# Fitting an antibody Fv to a CRP-like cAMP-binding protein

The surface this antibody covers lies toward the C-terminus of a CRP-like cAMP-binding protein from Actinocorallia. It combines short helices, loops and stretches of strand, with basic side chains set among small residues such as alanine, glycine and threonine.

Target sequence: MFLSLLSEDVKHEIHHVGSSVFYRRNQNLMREGTVLDAVRVLDSGWVKVWARRDGQEQILDLLGPGTILGELELADDQSQLCYITALTDVRATAVQPERFKALAERNPEVYRALAHAITLKFRDEHALRMAHHGTQRLRVLLVRLADRYGRPTPDGFVHVAIPITRTLLASWARLTTAASGKIVTRAFGAGVQFRPDGLLIRRACLEEPDDDL

Starting Fv: VH: DVQLQESGPSLVKPSQTLSLTCSVTGDSITSGMWSWIRKFPGNRLEYMGYVDDEGYTDYNPSLKSRISITRDTSKNQYYLDLNSVTTEDTATYYCANWAAEYWGQGTLVTVSA VL: DIVLTQSPATLSVTPGNSVSLSCRASQSIIDFLHWYQQKSHESPRLLIKFASILVSGIPSRFSGSGSGTDFTLSINSVETEDFGMYFCQQQNIGPFTFGGGTKLEIK

Structure prediction before any mutation:
């Protein structure tokens, strides 16, 4: 994502001026309301982006290798909007904000990659916002997971090797776990399967029907 | 190899609760989703419902007021309770995984006075 | 609920001949159609999953085809052990439903 838009020289510079940091599963990388201490680029592993709303965890996004964290707070100098927590073991490169700004001023491609990353986040939020019903929101999220992160299997499924639980997907879709589970089974049947090593998705079951159900 | 085995009474009186046990071997009950399916006289099959890997259930609407599926993870078993049975509930009852890839042997339950 | 209609209800065949069994869905189920065989006093056995994928250990004389609403199970050169009931099942839209079955019997 962010890293894939950069030249190899700039990637090396980021890793040179930054520090490697390790997070175990369930450790926080960032906390809501804190001042930005570093911009982070994910080198390996997966994180959830979430906020507490009405006493409940609300999942906002899942992010993987090559993604930048803290870019919004760097741009507007405001505090962290949300929690970012490791879903797997995570290795990241942490760069002090002023060092990152200096790197970006020396390398204009960094600003273009930041603009692209922010634009993608906006388009993702727009797609989810336009999905007015729970089934539509689940379809948007499952399509996103399958198309971005799925790898083909021999049986005609794609395997999304991210430890996504039923509860996590439900929260991301703004549904209770019970409602989400019923919708997934009733709307997508055997085409969406939760496994310990991720999701199996049969992509065809996610297509919008021509006729209303 | 995943194996499923039904157990329970073969005769139940009308208005009573039909209670069956499925014992699962070769896999942990918490790593999958598990169902009950019945076959009526005359070869009609009905998918009754399931319990998911987090313990949530969903039931065929034709049965939802009468059916309960539960599990005991320490025994690696799951259960069917069907309340207020009538002679029309006479069937062979199968436990199976959610996708119906693995089936138990089936147990005939007769509902009669 | 999705209704699956199997035809014919009974199919008489001489061993060595080939047959086709039909399953029609009341609405599209994509390729989420599975075929089961059930012999007397046995539990159902999965033969074909997702319309056309032969399950490991099932003889290659069995094959499946179709998508949408119309599906076919084919048995090339029927053997004596193939006689029994055949059911289709859909797993696209809950609740999952079965067809009424086709009895394959010796002619």
């Amino acid at each position: 994502m962010f890293l894939s838009l950069l030249s190899e020289d700039v990637k090396h510079e980021i890793h040179h001026v930054g520090s490697s940091v390790f997070y175990r599963r369930n450790q926080n990388l960032m906390r809501e309301g804190t001042v930005l201490d570093a911009v982070r680029v994910l080198d390996s592993g997966w994180v959830k982006v979430w906020a507490r709303r009405d006493g409940q965890e609300q999942i906002l996004d899942l992010l993987g290798p090559g993604t930048i964290l803290g870019e919004l707070e760097l741009a507007d100098d405001q505090s962290q909007l949300c929690y970012i927590t490791a879903l797997t073991d995570v290795r990241a490169t942490a760069v002090q904000p002023e060092r990152f700004k200096a790197l970006a001023e020396r390398n204009p491609e960094v600003y273009r990659a930041l603009a692209h990353a922010i634009t993608l986040k906006f388009r993702d939020e727009h797609a989810l916002r336009m999905a007015h019903h729970g089934t539509q929101r689940l379809r948007v999220l499952l399509v996103r997971l399958a198309d971005r992160y799925g790898r083909p299997t021999p049986d005609g499924f794609v395997h999304v090797a991210i430890p996504i639980t039923r509860t996590l997907l439900a929260s991301w879709a703004r549904l209770t776990t019970a409602a989400s589970g019923k919708i997934v089974t009733r709307a997508f049947g055997a085409g969406v399967q939760f496994r310990p090593d991720g999701l199996l998705i049969r992509r065809a079951c996610l297509e919008e029907p021509d006729d209303d159900l | 190899d995943v194996q499923l085995q039904e157990s329970g009474p073969s005769l139940v009186k009308p208005s009573q609760t039909l209670s069956l046990t499925c014992s699962v071997t070769g896999d942990s009950i918490t790593s999958g989703m598990w169902s009950w399916i019945r076959k009526f006289p005359g070869n009609r099959l009905e998918y009754m419902g399931y319990v998911d890997d987090e313990g949530y259930t969903d039931y065929n609407p034709s049965l939802k007021s009468r059916i309960s599926i539960t599990r005991d993870t320490s025994k690696n078993q799951y259960y069917l309770d069907l309340n207020s049975v009538t002679t029309e509930d006479t069937a062979t009852y199968y436990c199976a995984n959610w996708a119906a890839e693995y089936w138990g042997q089936g147990t005939l339950v007769t509902v009669s006075a | 609920d999705i209704v699956l209609t199997q035809s014919p209800a009974t199919l008489s065949v001489t061993p060595g001949n080939s047959v086709s069994l039909s399953c029609r869905a009341s609405q599209s189920i994509i390729d989420f159609l599975h075929w089961y065989q059930q012999k007397s006093h046995e539990s159902p056995r999965l033969l074909i999953k997702f319309a056309s994928i032969l399950v490991s250990g099932i003889p290659s004389r069995f094959s499946g085809s179709g998508s949408g609403t119309d599906f076919t199970l084919s048995i090339n050169s029927v053997e004596t052990e193939d006689f029994g009931m055949y059911f289709c099942q859909q797993q696209n839209i809950g609740p999952f439903t079965f067809g009424g079955g086709t009895k394959l019997e010796i002619k």

HC and LC mark the binder's heavy and light chains, each numbered sequentially rather than by an antibody scheme. All structures here are models, and every effect on binding is predicted from them, not measured. Each variant is compared with its parent, the best design up to that point.

## 1. HC E54->F

HC E54, in CDR-H2, rests against the target's R166 and hydrogen-bonds to its T167. What happens with phenylalanine here?

Predicted binding is much weaker, and the model finds no reliable placement for the antibody. A phenyl ring cannot keep the hydrogen bond, and losing a negative charge beside an arginine probably adds to the cost.

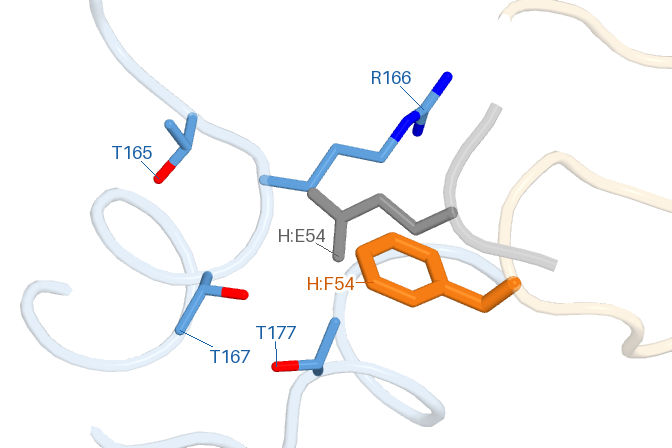
HC E54->F near target R166 and T167, with the old side chain in gray, the new one in orange and target residues in blue. Dashes in these pictures mark polar contacts in a single prediction; a bond that most other predictions lack is treated as absent in the text.

## 2. LC F32->W

In CDR-L1, LC F32 lies against target A190, G191, R202 and C205. How does a larger aromatic fare?

It comes out far behind in the prediction, with no dependable binding geometry. The indole may be too bulky for a spot so close to the target's backbone.

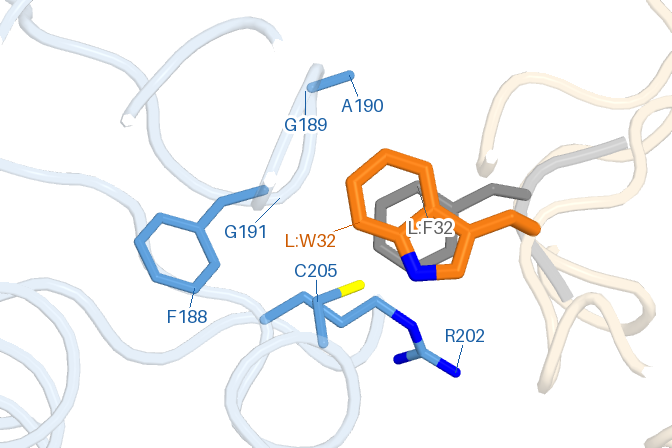
LC F32->W with target A190, G191, R202 and C205.

## 3. HC Y56->I

The ring of HC Y56, in CDR-H2, covers T177 and A178 on a target helix. Can isoleucine do the same job?

The mutation is predicted to impair binding severely, and the complex becomes uncertain. Hydrophobicity alone seems insufficient: a short, branched side chain lacks the ring's reach and flat face.

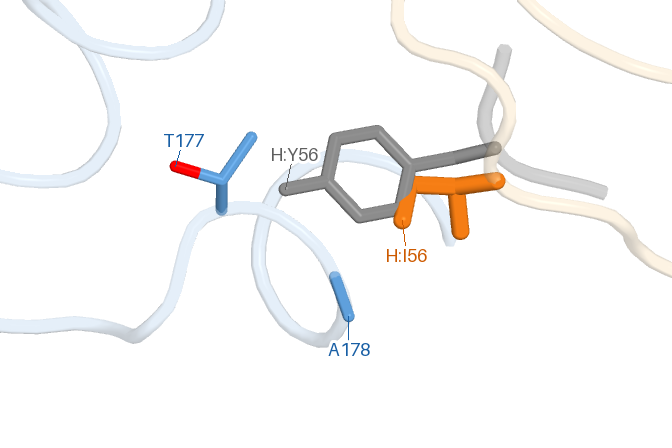
HC Y56->I beside target T177 and A178.

## 4. HC Y56->D

What if the same tyrosine, lying on target T177 and A178, becomes aspartate?

Predicted binding is weaker, though the drop is smaller than with isoleucine. Again no trustworthy arrangement emerges. Aspartate also gives up the ring, but its charge may be less unwelcome on this basic surface.

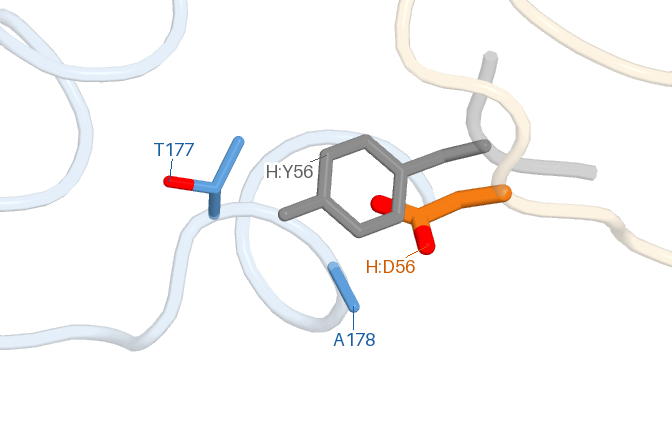
HC Y56->D beside target T177 and A178.

## 5. HC Y56->K and LC N92->I

Lysine now replaces the tyrosine over target T177 and A178. Isoleucine replaces LC N92, a CDR-L3 residue whose backbone hydrogen-bonds to that of target G189. How does the pair do?

It falls far behind in the prediction and leaves the docking unresolved. Losing the tyrosine could be explanation enough, given the earlier variants, so the effect of LC I92 remains unknown.

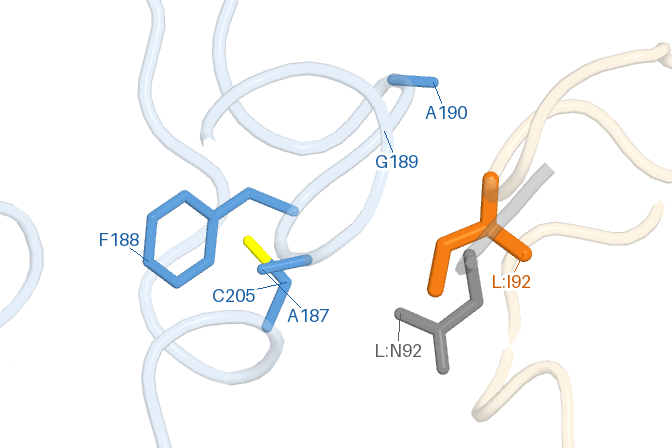
LC N92->I near target A187, G189 and C205.

## 6. LC N92->K

LC N92 holds target G189 only through the main chain. What does lysine at this position do?

Predicted binding is much stronger, and this variant becomes the parent. LC K92 keeps the backbone bond to G189, adds a hydrogen bond to the backbone of target A187 and lies along target C205. Its length probably lets the amine reach a carbonyl near the helix end while its methylenes provide packing.

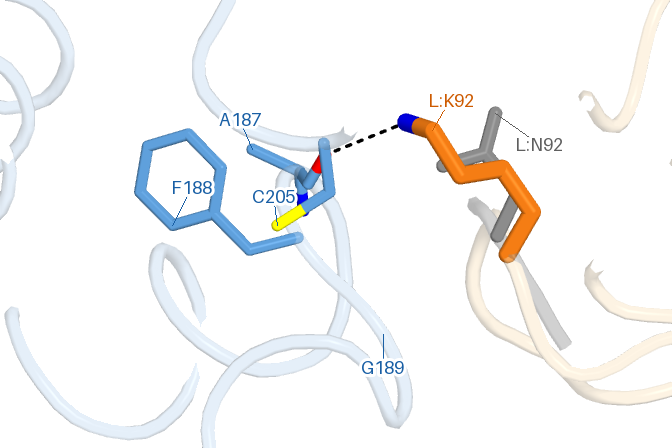
LC N92->K with target A187, G189 and C205.

## 7. HC W98->G

HC W98, in CDR-H3, spreads over target T185, G189 and A190. What follows from removing its side chain?

Binding is predicted to suffer heavily, and no well-defined complex results. These small target residues leave room for a broad ring, so glycine likely opens a gap and may also loosen the CDR.

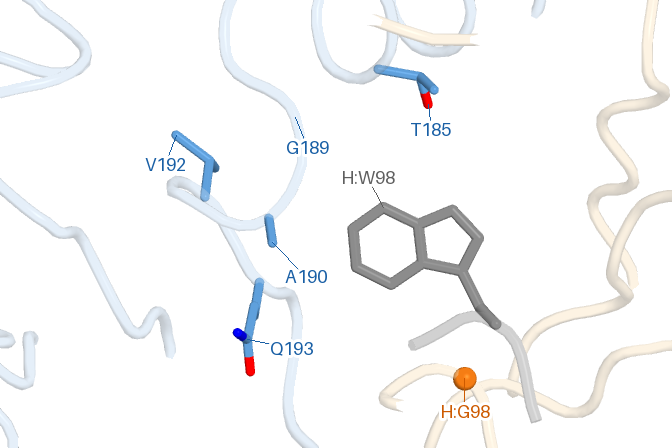
HC W98->G with target T185, G189 and A190.

## 8. HC D58->H

HC D58, in CDR-H2, touches target K182 and forms a salt bridge with target R186. Can histidine stand in?

The variant comes out well behind in the prediction. The antibody shifts, and HC H58 has no lasting contact with the target. HC Y50 loses target T185 and HC M33 loses target R166. Gains elsewhere, including a salt bridge from HC E54 to R166 and contact between HC W98 and target Q193, do not compensate. The acid probably helps position the heavy chain against the basic helix.

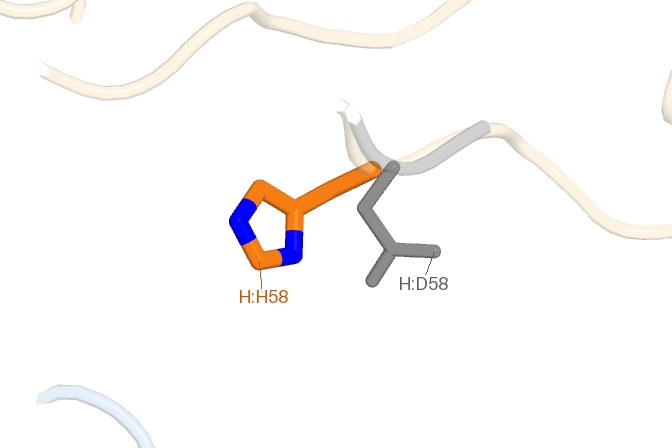
HC D58->H, with the old binder laid onto the new pose and no target residue close enough to draw.

## 9. LC F96->Y

LC F96, in CDR-L3, sits against target G189. What difference does an added hydroxyl make?

It is predicted to impair binding greatly, leaving the antibody's position in doubt. A glycine allows close approach, so the hydroxyl may lack either room or a hydrogen-bonding partner.

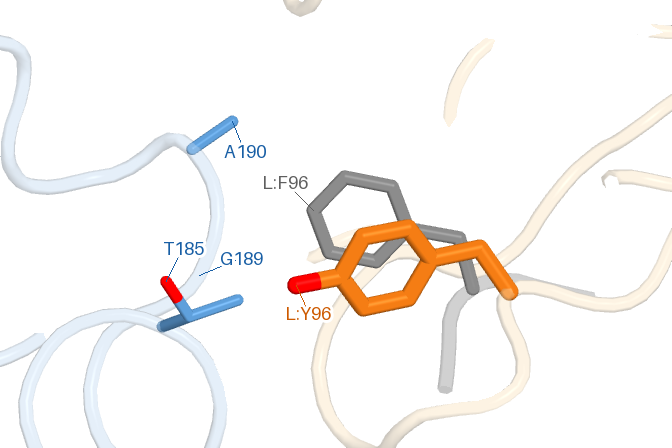
LC F96->Y near target T185, G189 and A190.

## 10. HC D58->Y and LC F96->L

Tyrosine replaces the aspartate facing target K182 and R186, and leucine replaces the ring on target G189. What is the combined effect?

Predicted binding is far weaker, without a credible docked structure. Either the lost charge or the lost ring could be responsible, and this variant cannot separate them.

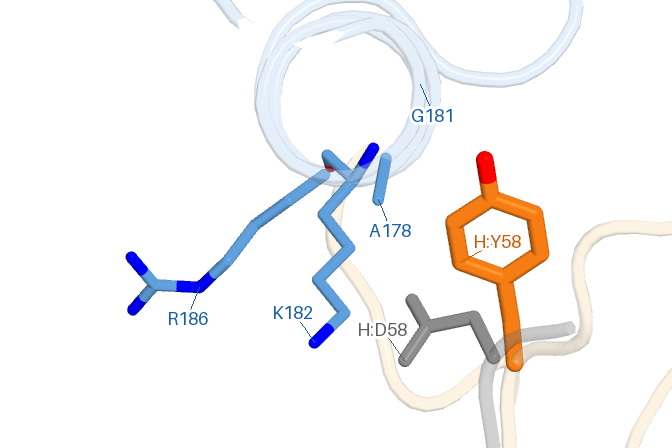
HC D58->Y near target K182 and R186.

## 11. HC Y50->G and HC Y56->W

HC Y50, in CDR-H2, both touches and hydrogen-bonds to target T185, while HC Y56 covers target T177 and A178. What happens when the first ring disappears and the second grows?

The variant is roughly level with the parent in the prediction, and the parent is kept. HC G50 makes no persistent contact, and HC W56 lies against target R166 and G181. HC W98 reaches target Q193, and LC G94 gains a main-chain hydrogen bond with T185. Meanwhile HC D53 loses its salt bridge to R166, HC M33 leaves that arginine, and HC D58 leaves target K182.

Gains and losses may cancel. The result fits a preference for an aromatic at HC 56, although neither mutation is tested alone.

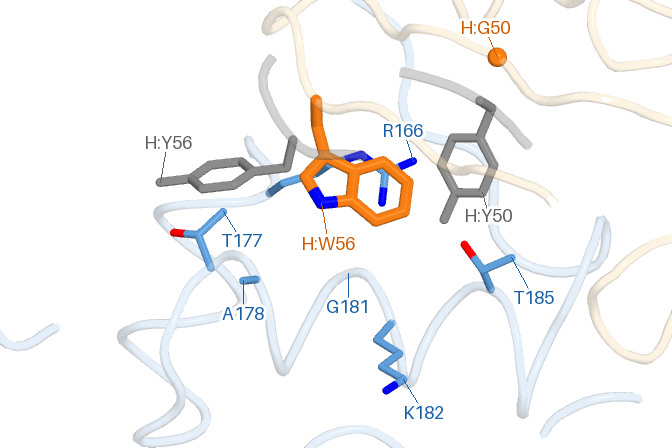
HC Y56->W and HC Y50->G with target R166, T177, A178, G181 and T185.

## 12. LC D31->E and LC K92->Q

LC D31, in CDR-L1, forms a salt bridge with target R202, and LC K92 engages target A187, G189 and C205. How do a longer acid and a neutral amide compare?

Together they trail the parent by a wide margin in the prediction, and the binding mode is unsettled. Glutamate may misplace the charge, or glutamine may fall short of A187. Their separate effects are unknown.

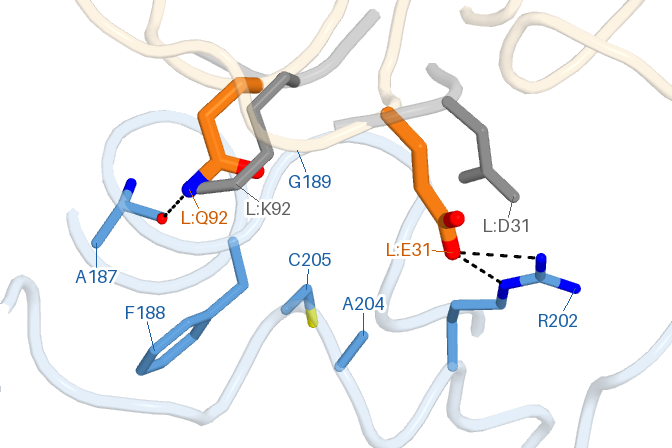
LC K92->Q and LC D31->E with target A187, G189, R202 and C205.

## 13. LC D31->Q

With LC K92 in place, what does exchanging the acidic partner of target R202 for glutamine do?

Predicted binding weakens sharply, and the model cannot place the antibody with assurance. Glutamine is both neutral and longer, so the loss of a compact salt bridge is the likely cause.

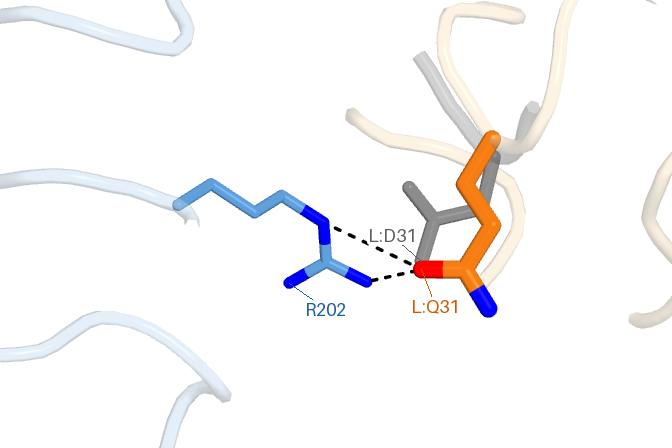
LC D31->Q beside target R202.

## 14. HC A99->T

HC A99, in CDR-H3, has no consistent contact with the target. Does a threonine there matter?

The variant comes out ahead in the prediction and becomes the parent, retaining LC K92. HC T99 only grazes target A190 and Q193. It may fill a little space or steady the loop, but such light contact does not fully explain the gain.

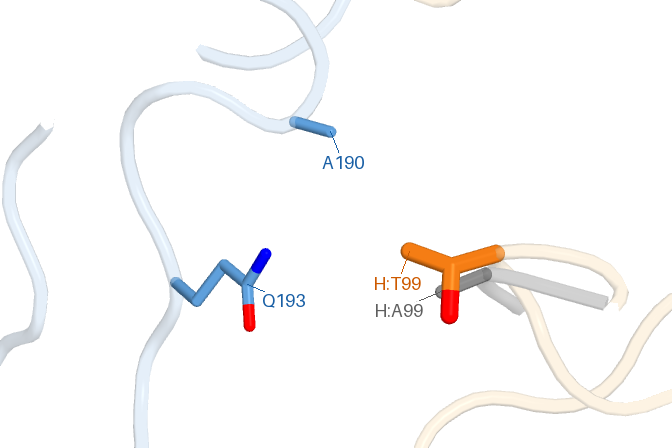
HC A99->T near target A190 and Q193.

## 15. LC F32->V and LC Q91->L

LC F32 contacts target A190, G191, R202 and C205. LC Q91, in CDR-L3, rests on A190 and shares a main-chain hydrogen bond with it. What happens when both become aliphatic?

The pair is predicted to improve binding, and both mutations are kept. LC V32 merely brushes A190 and C205, while LC L91 preserves the backbone bond. LC F50 now reaches A190, and the salt bridge between LC K49 and target D155 is lost. A smaller residue at LC 32 may let the light chain settle differently, consistent with the tryptophan result, but neither mutation can be credited alone.

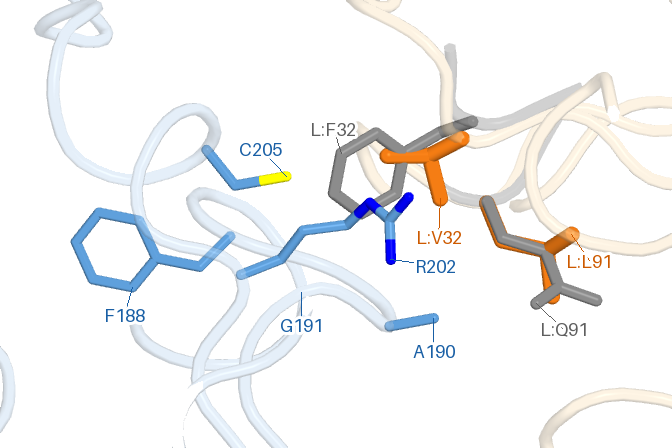
LC F32->V and LC Q91->L with target A190, G191, R202 and C205.

## What this target wants from a binder

The best design carries HC A99->T, LC F32->V, LC Q91->L and LC N92->K. Its predicted binding is much stronger than the starting Fv's, and its modelled interface is well defined.

Final Fv: VH: DVQLQESGPSLVKPSQTLSLTCSVTGDSITSGMWSWIRKFPGNRLEYMGYVDDEGYTDYNPSLKSRISITRDTSKNQYYLDLNSVTTEDTATYYCANWTAEYWGQGTLVTVSA VL: DIVLTQSPATLSVTPGNSVSLSCRASQSIIDVLHWYQQKSHESPRLLIKFASILVSGIPSRFSGSGSGTDFTLSINSVETEDFGMYFCQQLKIGPFTFGGGTKLEIK

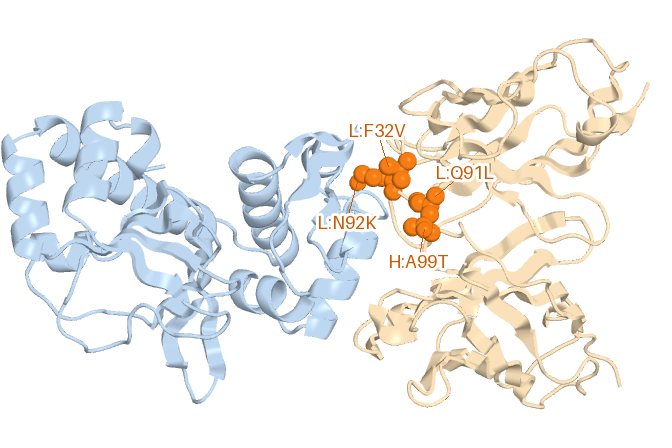
The whole final complex, with the target in pale blue, the binder in pale orange and side chains that differ from the start as orange spheres.

The predictions favor acids facing the target's basic residues: HC D53 and E54 at R166, LC D31 at R202, and HC D58 at K182. That last aspartate no longer shows its salt bridge to R186 in the final model.

Over the small target residues, they favor rings: HC W98 across T185, G189 and A190, LC F96 at G189, and an aromatic at HC 56. Along the target's backbone, LC 91, 92 and 94 make main-chain hydrogen bonds, and lysine at LC 92 adds reach to A187. Threonine at HC 99 is also favored, as are valine at LC 32 and leucine at LC 91 as a pair.

The models argue against neutralizing the acids at HC 54, HC 58 or LC 31, removing the rings at HC 56 or HC 98, and enlarging the phenylalanines at LC 32 or LC 96.